Student: How can a nanobody grip a site where greasy and aromatic side chains lie among charged and polar ones? Covering the first kind risks stripping water from the second.

Tutor: Each polar group that loses water needs a partner in exchange, and the nonpolar surfaces need a close fit. Here that problem is posed by a bacterial protein, NAD(P)H-dependent oxidoreductase subunit E. All the structures and binding effects we discuss come from computation rather than measurement.

Student: The target sequence is: MTLEFSPENKKEVEWLISRYPTKQAATLPVLHVAQQQFGWISHDVMNLVAKTLDEPVSRVEDVVTFYTMFHQHEVGKYHFQVCHTLGCAINGASQVVDYLEKKCGVKCGEGRSADGKFSIVKVECLGSCGTAPMLQLNDDYHENLTKEKIDALITACK

The starting nanobody, our initial baseline, is: QVQLQESGGGLVQAGGSLRLSCAASGSILSFINMDWDRQAPGKQRELVATIDFFGGTYYADSVKGRFTISRDNAKNTVYLQMNSLKPEDTAVYYCNALEYHGLHGRTRYWGQGTQVTVSS

Predicted structure:
């Protein structure tokens, strides 16, 4: 499969490459642009990034597998990032994950549900644990979660 | 929402040194890159130094060996140590930082700039 950056992301990538003194300096930002466009860093995405940076694909793969910030599994249309930092864990983050797994039909950290609709991961760095339990659904923060709030979120996911 | 504030600019004789600071109003742990750019009168803004999330540093050829970028995560501050300054280094120096969050959130924050003037 041949992938391409969108026109907007292609401009961003070209700017990133031109601004930094070496391609190595641009590797992380370019991978982030790719992840935001494609959702995760598949081997086809690694090939696109390697071609874009004029680097061996094995070099790109090393970076992707070394840095845990990059998704190596497909993400769903509705991607739940549940904070489980210590304060959030004390305030029920595991119960939120368990409930989401049951309601969405997907296991945390194992890619997307069969219909491609949902994915769930745990994250450590979302913000203040004073609003725990909390999660980020795609780009939106949801704080002080209750079962009722989670049900409403899932119902809104069409 | 993070604000970046530069300080440490001023007038210095050729051959001298200055240390620029860029203080963030919040944690810098979410930034994948923190950069120093400069813009001289009538010129395009150019990157002079960058430090990535893992501490890797990269420099424009015009400042290699003379400038050093560093970061202090506990103080939420990035520094640019400028040694052996030349009149050609005269510019407004800008701190900026790149943050990615969520699925589609990406934001580059810019400071207001600090003037560095190197007299012969």
């Amino acid at each position: 499969m041949t992938l391409e950056f969108s026109p907007e992301n292609k401009k961003e990538v070209e700017w990133l490459i031109s601004r930094y003194p070496t391609k190595q300096a641009a590797t992380l930002p370019v991978l982030h642009v790719a992840q935001q466009q494609f959702g995760w860093i598949s081997h086809d995405v690694m090939n696109l990034v390697a071609k874009t940076l004029d680097e061996p694909v094995s070099r790109v793969e090393d970076v992707v597998t070394f840095y845990t910030m990059f998704h190596q599994h497909e993400v769903g249309k509705y991607h739940f990032q549940v904070c489980h930092t210590l304060g959030c864990a004390i305030n029920g983050a595991s119960q939120v994950v368990d409930y989401l797994e049951k309601k969405c039909g997907v296991k945390c950290g194992e890619g997307r549900s069969a219909d491609g609709k949902f994915s769930i991961v745990k994250v450590e760095c979302l913000g203040s644990c004073g609003t725990a339990p909390m999660l980020q659904l795609n780009d939106d923060y949801h704080e002080n979660l209750t079962k009722e709030k989670i049900d409403a979120l899932i119902t809104a996911c069409k | 929402q993070v604000q970046l504030q530069e300080s440490g600019g001023g007038l210095v004789q050729a051959g001298g040194s200055l240390r620029l600071s860029c203080a963030a109003s919040g944690s810098i742990l979410s930034f994948i890159n923190m950069d120093w750019d400069r813009q001289a009168p009538g010129k395009q803004r150019e990157l002079v130094a960058t430090i990535d999330f893992f501490g890797g540093t990269y420099y424009a050829d015009s400042v290699k060996g003379r400038f050093t970028i560093s970061r202090d995560n506990a103080k939420n501050t990035v520094y640019l140590q400028m040694n052996s300054l030349k009149p050609e280094d005269t510019a407004v120096y800008y701190c900026n930082a790149l943050e990615y969050h969520g699925l589609h959130g990406r934001t580059r924050y810019w400071g207001q700039g600090t003037q560095v003037t190197v007299s012969s």

Numbering runs sequentially along each chain, with no antibody scheme, and substitutions are always in the binder. What does Gly102Tyr do? This CDR3 glycine only grazes the target's Gln36 and Asp139.

Tutor: It is predicted to be deleterious, so the baseline stays. The variant has no reliable placement on the target. A large ring may be hard to accommodate at this point in the loop, though that is only an inference.

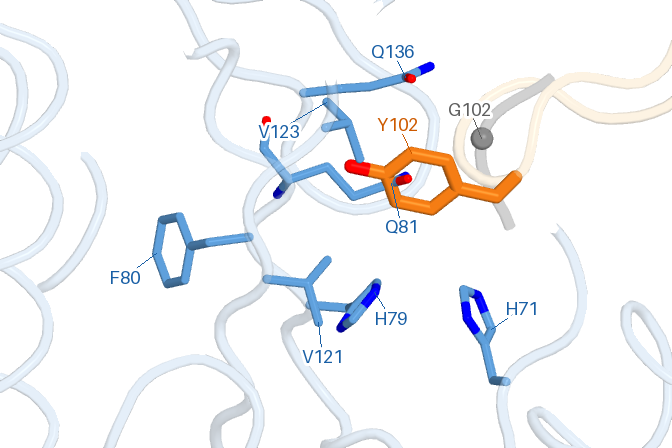
Gly102Tyr laid onto the earlier pose near the target's His71, His79, Gln81 and Gln136, with the old residue gray, the new one orange and target residues blue. In every panel, a dashed line is a polar contact in that particular model; the description keeps to bonds found in a majority of the models.

Student: And His104Arg? That CDR3 histidine also makes only glancing contact with the target's Gln36 and Asp139.

Tutor: The prediction is neutral, and histidine stays. Arginine forms a salt bridge with the target's Asp139, but the binder's Gly105 loses its backbone hydrogen bond to the target's Gln36. The gain and loss may offset each other.

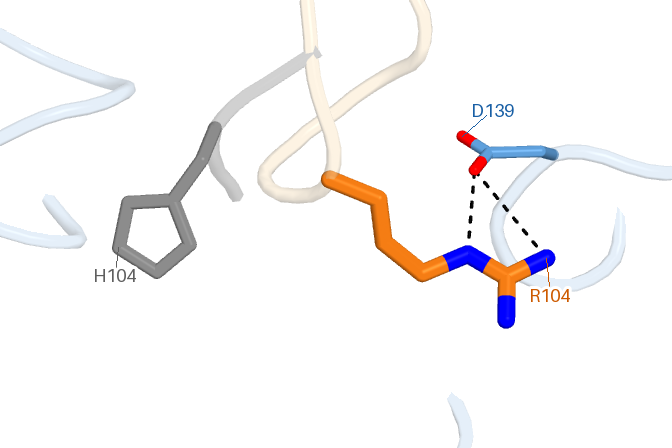
His104Arg beside the target's Asp139, with the old binder laid onto the new pose.

Student: What about Phe54Val + Gly102Pro? Phe54, in CDR2, rests against the target's Leu28, Tyr67 and Met69, while Gly102 skims its Gln36 and Asp139.

Tutor: The modelled interaction gets much weaker, with no dependable pose, and neither substitution is kept. Valine offers far less surface to that hydrophobic patch, and proline restricts a backbone that glycine leaves flexible. Either or both could be responsible.

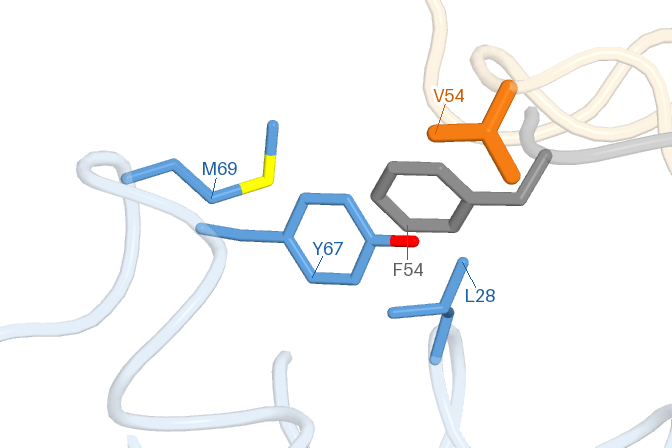
Phe54Val with the target's Leu28, Tyr67 and Met69.

Student: Asn33, in CDR1, lightly brushes the target's Tyr20, Ala25 and Pro29. How does Asn33Glu fare?

Tutor: It is expected to reduce affinity sharply and is dropped. Its binding geometry is uncertain, but those neighbors are uncharged and largely nonpolar, so a carboxylate might lose water without adequate compensation.

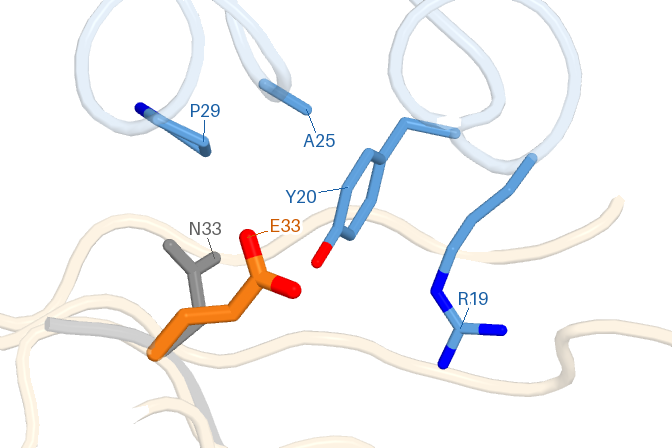
Asn33Glu laid onto the earlier pose among the target's Arg19, Tyr20, Ala25 and Pro29.

Student: What happens with His104Lys, again replacing the histidine at the fringe of the target's Gln36 and Asp139?

Tutor: The modelled interaction is essentially unchanged, and so is the baseline. Lysine makes the same faint contacts, without a salt bridge. The binder's Tyr58 and Tyr100 lose their packing against the target's Pro21 and Gln36, respectively. Positive charge alone seems to buy little at 104.

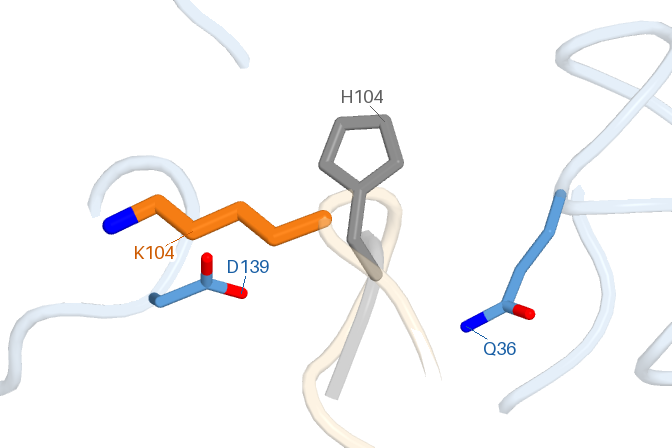
His104Lys near the target's Gln36 and Asp139.

Student: Arg106, in CDR3, hydrogen-bonds to the target's Asn9 and lies against its Gln36. What is the effect of Arg106Tyr?

Tutor: It is predicted to be strongly deleterious, so arginine remains. No trustworthy complex emerges. A rigid, neutral ring probably cannot reproduce arginine's flexible reach and hydrogen bonding.

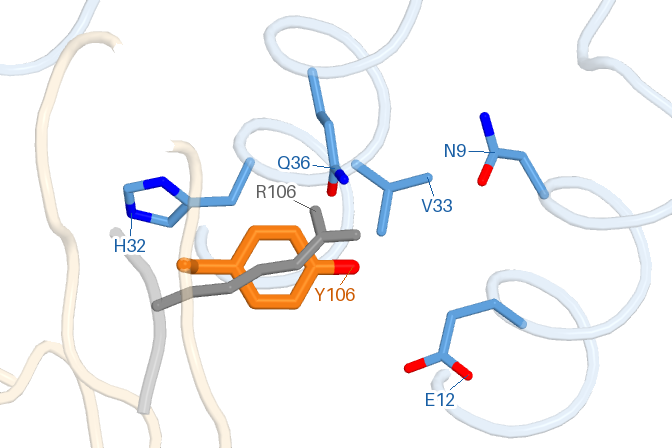
Arg106Tyr with the target's Asn9, Glu12, His32, Val33 and Gln36.

Student: And Leu103Thr? This CDR3 leucine has only slight contact with the target's Gln36.

Tutor: Affinity is expected to fall, and we keep leucine. The variant's position is uncertain, and so slight an original contact does not explain the loss. Threonine, branched next to the backbone, might favor a different loop shape.

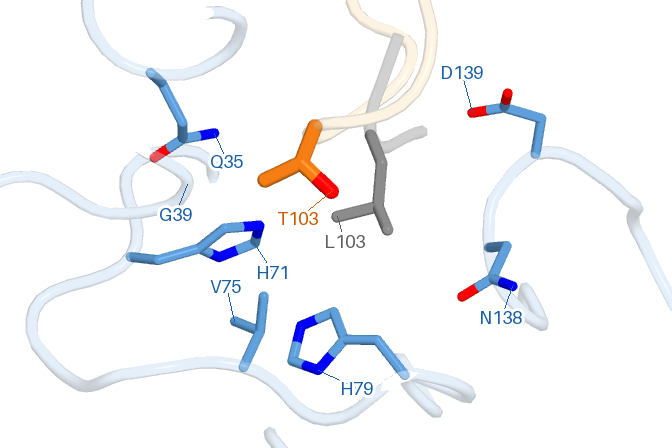
Leu103Thr with target residues including Gln35, His71, His79, Asn138 and Asp139.

Student: Consider Asp35Ile + Arg108Val. Asp35, in CDR1, forms a salt bridge with the target's Arg19 and both hydrogen-bonds to and packs against its Tyr20. Arg108, in CDR3, lies on the target's Trp15, close to the like charge of that same Arg19.

Tutor: Together they make the modelled interaction far weaker and leave the pose unresolved, so both are discarded. Valine would remove a possible repulsion but offer less surface to the tryptophan, while isoleucine cannot supply aspartate's polar bonds. This design cannot separate those effects.

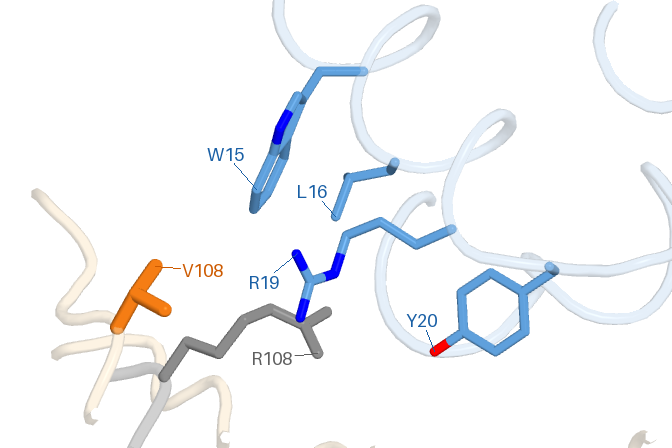
Arg108Val with the target's Trp15, Leu16, Arg19 and Tyr20.

Student: What about Asn33Gln, at the asparagine loosely adjoining the target's Tyr20, Ala25 and Pro29?

Tutor: This is predicted to be beneficial and becomes the baseline. Glutamine hydrogen-bonds to the backbone of the target's Ala25 and packs against its Pro29. Elsewhere, the binder's Gly102 gains a backbone hydrogen bond to the target's Gln136, while the binder's Tyr100 loses its packing on the target's Gln36.

The extra methylene probably brings the amide within reach. Glutamate is just as long, but it is charged and cannot donate a hydrogen bond to a backbone carbonyl, which could explain their opposite outcomes.

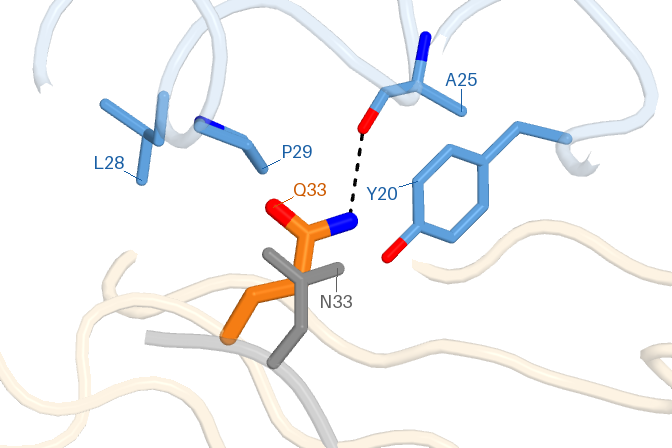
Asn33Gln with the target's Tyr20, Ala25, Leu28 and Pro29.

Student: With Gln33 in place, how does Asp35Met do? This is the aspartate that engages the target's Arg19 and Tyr20.

Tutor: A large drop in affinity is expected, and aspartate stays. The variant has no convincing pose. Because this substitution stands alone, it points directly to position 35: methionine can pack, but presumably cannot replace the salt bridge and hydrogen bond.

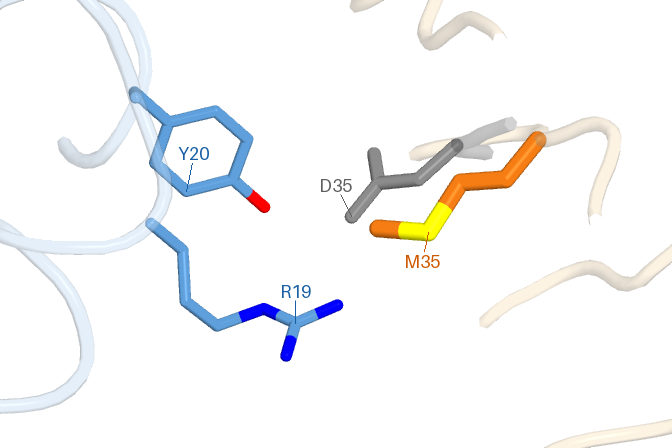
Asp35Met beside the target's Arg19 and Tyr20.

Student: And His104Tyr + Arg108Trp? In this baseline, His104 packs against the target's Asp139 and hydrogen-bonds to it through both backbone and side chain. Arg108 still lies on the target's Trp15, near its Arg19.

Tutor: The modelled interaction gets stronger, and both substitutions enter the baseline. Tyr104 settles against the target's Gln35, Gln36, Gly39 and His71, hydrogen-bonding to the Gly39 backbone. Trp108 covers the target's Trp15 and Leu16. The binder's framework Trp110 also gains contact with that Trp15, while its Gly102 loses the bond to the target's Gln136.

Broader aromatic packing and relief of charge repulsion are plausible reasons, but neither substitution can be credited individually.

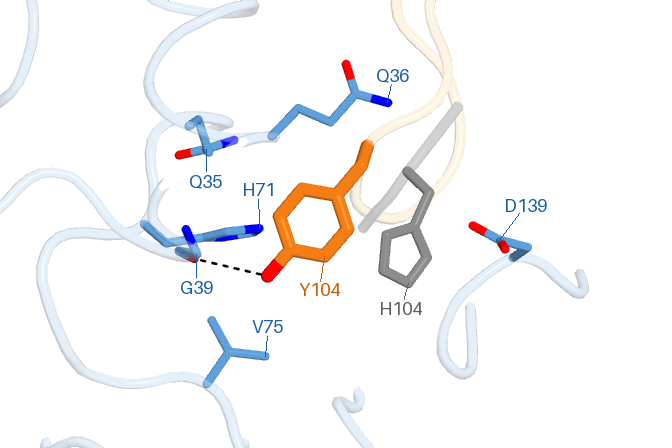
His104Tyr with the target's Gln35, Gln36, Gly39, His71, Val75 and Asp139.

Student: What comes of Tyr100Ser + Gly102Thr? Tyr100, in CDR3, now packs against the target's His32 and Met69 and hydrogen-bonds to its Gln35. Gly102 just grazes the target's Gln81, Gln136, Asn138 and Asp139.

Tutor: The pair is predicted to be deleterious and is not adopted. Ser100 hydrogen-bonds to the target's His32 and still touches its Met69. Thr102 packs against the target's His79 and Asn138 and makes hydrogen bonds with its His71, Asp139 and Asn138 backbone.

New hydrogen bonds need not be a net gain, since they replace bonds to water. Lost nonpolar bulk at 100 or altered loop geometry at 102 may outweigh them.

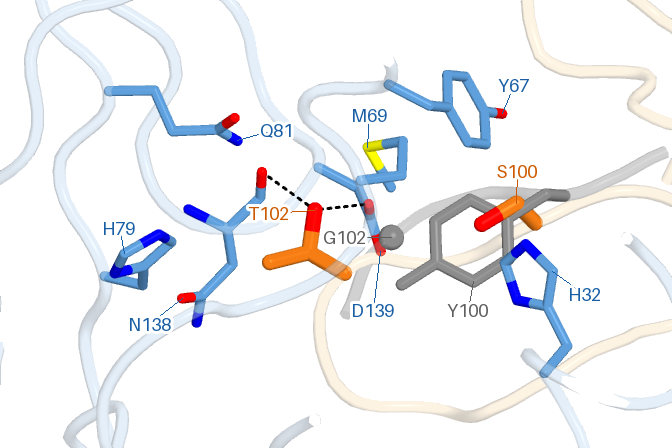
Tyr100Ser + Gly102Thr with target residues including His32, Met69, His79, Asn138 and Asp139.

Student: How does Arg106Tyr behave in this baseline? The arginine now forms a salt bridge with the target's Glu12, packs against its His32 and Val33, and hydrogen-bonds to its Gln36.

Tutor: Again the modelled interaction weakens greatly, without a credible pose, and arginine is retained. Tyrosine cannot make that salt bridge, which probably contributes here, though it was also disfavored before the bridge appeared.

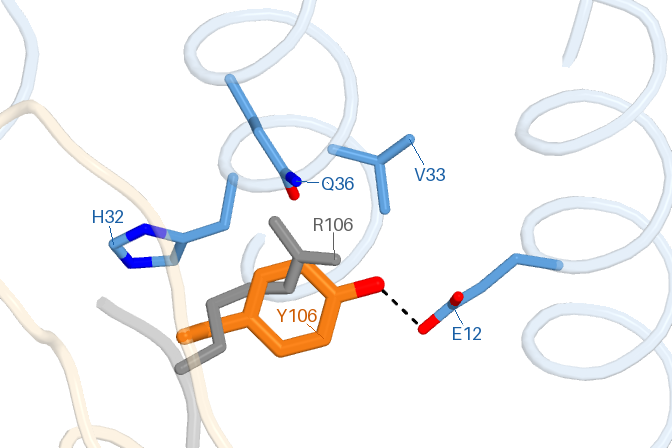
Arg106Tyr with the target's Glu12, His32, Val33 and Gln36.

Student: What of Leu29Val + Tyr58Leu? Leu29, in CDR1, skims the target's Cys125 and Leu126. Tyr58, in CDR2, lies against the target's Pro21, Gln24 and Ala25.

Tutor: They are expected to reduce affinity substantially, so the baseline holds. The complex is too uncertain to assign new contacts. Losing tyrosine's flat packing face is a plausible cause, but valine could also disturb CDR1.

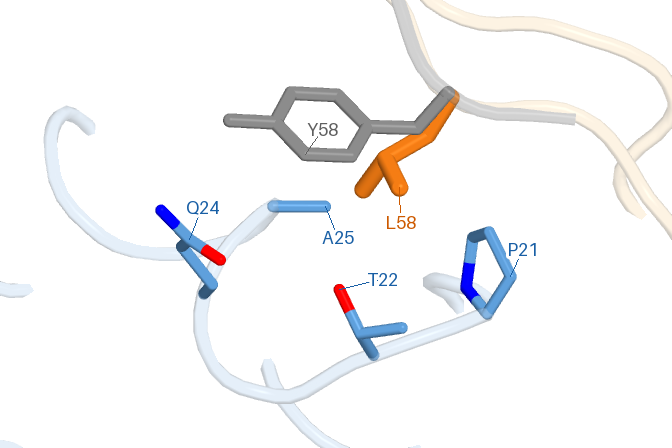
Tyr58Leu laid onto the earlier pose near the target's Pro21, Thr22, Gln24 and Ala25.

Student: And Arg106Ile, replacing the arginine that spans the target's Glu12, His32, Val33 and Gln36?

Tutor: The predicted effect is severely deleterious, with no well-defined pose, and arginine stays. Neither an aromatic nor an aliphatic replacement serves, suggesting that this position needs length and a charged, hydrogen-bonding tip as well as packing.

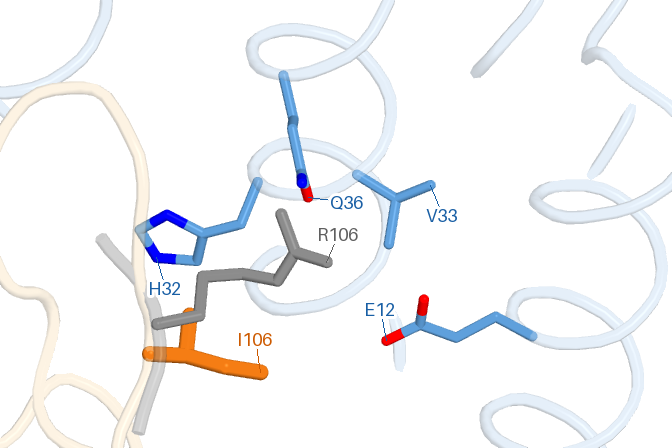
Arg106Ile with the target's Glu12, His32, Val33 and Gln36.

Student: What does Tyr100Ile do? The tyrosine rests on the target's His32 and Met69 and hydrogen-bonds to its Gln35.

Tutor: It is expected to enhance affinity and joins the baseline. Isoleucine gives up that hydrogen bond but packs against the target's His32, Tyr67 and Met69. The binder's Leu29 now packs on the target's Cys125, and its Arg106 gains a hydrogen bond to the target's His32, which the binder's Ile32 no longer packs against.

A compact hydrophobic side chain seems to fit well here. That is consistent with the serine design, although its second substitution clouds the comparison.

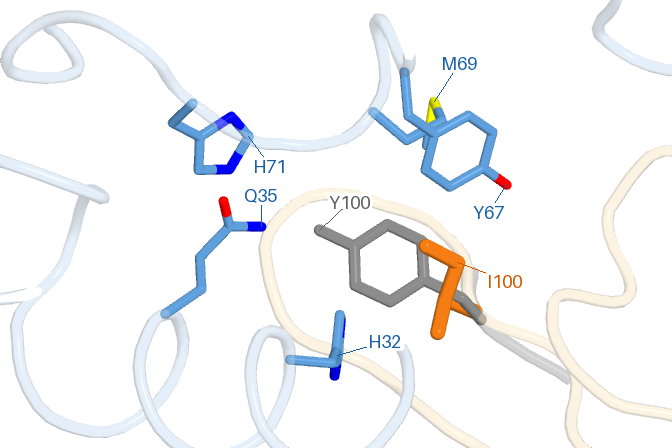
Tyr100Ile with the target's His32, Gln35, Tyr67, Met69 and His71.

Student: And Phe53Ile? This CDR2 phenylalanine leans on the target's Tyr67.

Tutor: It is predicted to be neutral, so phenylalanine remains. Isoleucine packs on the same tyrosine, suggesting that the contact needs nonpolar surface but not necessarily a ring.

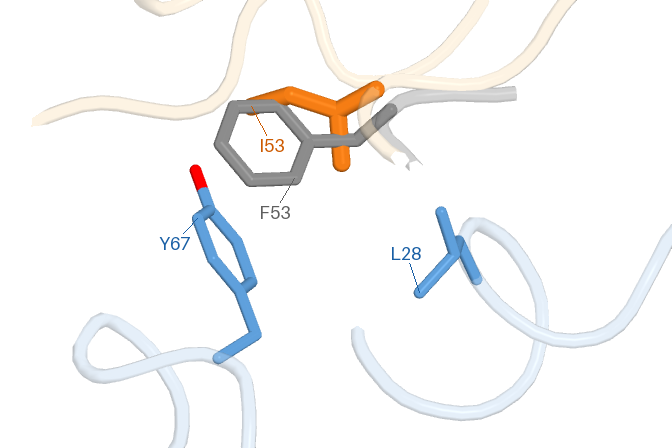
Phe53Ile with the target's Leu28 and Tyr67.

Student: Which design comes out best overall?

Tutor: The one carrying Asn33Gln + Tyr100Ile + His104Tyr + Arg108Trp. Its modelled interaction is much stronger than the starting one, and its interface is predicted with confidence.

Its sequence is: QVQLQESGGGLVQAGGSLRLSCAASGSILSFIQMDWDRQAPGKQRELVATIDFFGGTYYADSVKGRFTISRDNAKNTVYLQMNSLKPEDTAVYYCNALEIHGLYGRTWYWGQGTQVTVSS

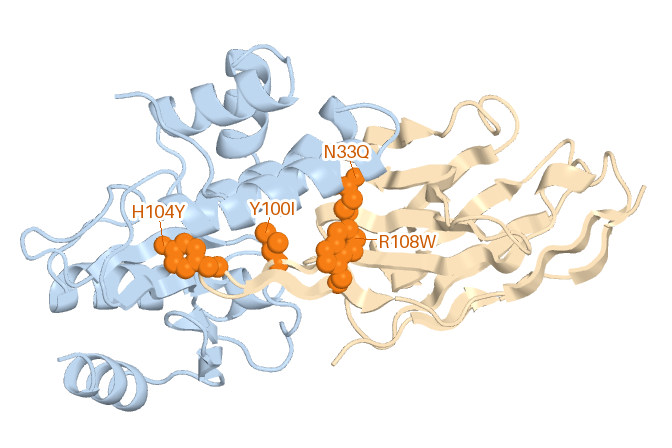
The whole final complex, with the target pale blue, the binder pale orange and the side chains that differ from the start as orange spheres.

Student: So what does this target want from a binder?

Tutor: The predictions favor well-matched polar anchors surrounded by close packing. The binder's Asp35 meets the target's Arg19 and Tyr20, supported by a salt bridge from framework Asp37, which was never varied. The binder's Arg106 reaches the target's Glu12, His32 and Gln36, and a neutral glutamine at 33 reaches the target's Ala25 backbone.

For packing, they favor isoleucine at 100 against the target's His32, Tyr67 and Met69. Tyrosine at 104, by the target's Gln35 and His71, and tryptophan at 108, on its Trp15, are favored as a pair. The binder's Phe54, on the target's Leu28, Val63, Phe66 and Tyr67, and its Tyr58, by the target's Pro21, look worth keeping, although each was changed only alongside another residue. Position 53 accepts phenylalanine or isoleucine.

The predictions argue against uncharged replacements for the binder's Asp35 or Arg106, a negative charge at 33, and threonine at 103. Glycine is the safest choice at 102, where every design that replaced it fares worse. An added salt bridge or hydrogen bond is not enough by itself to improve predicted binding.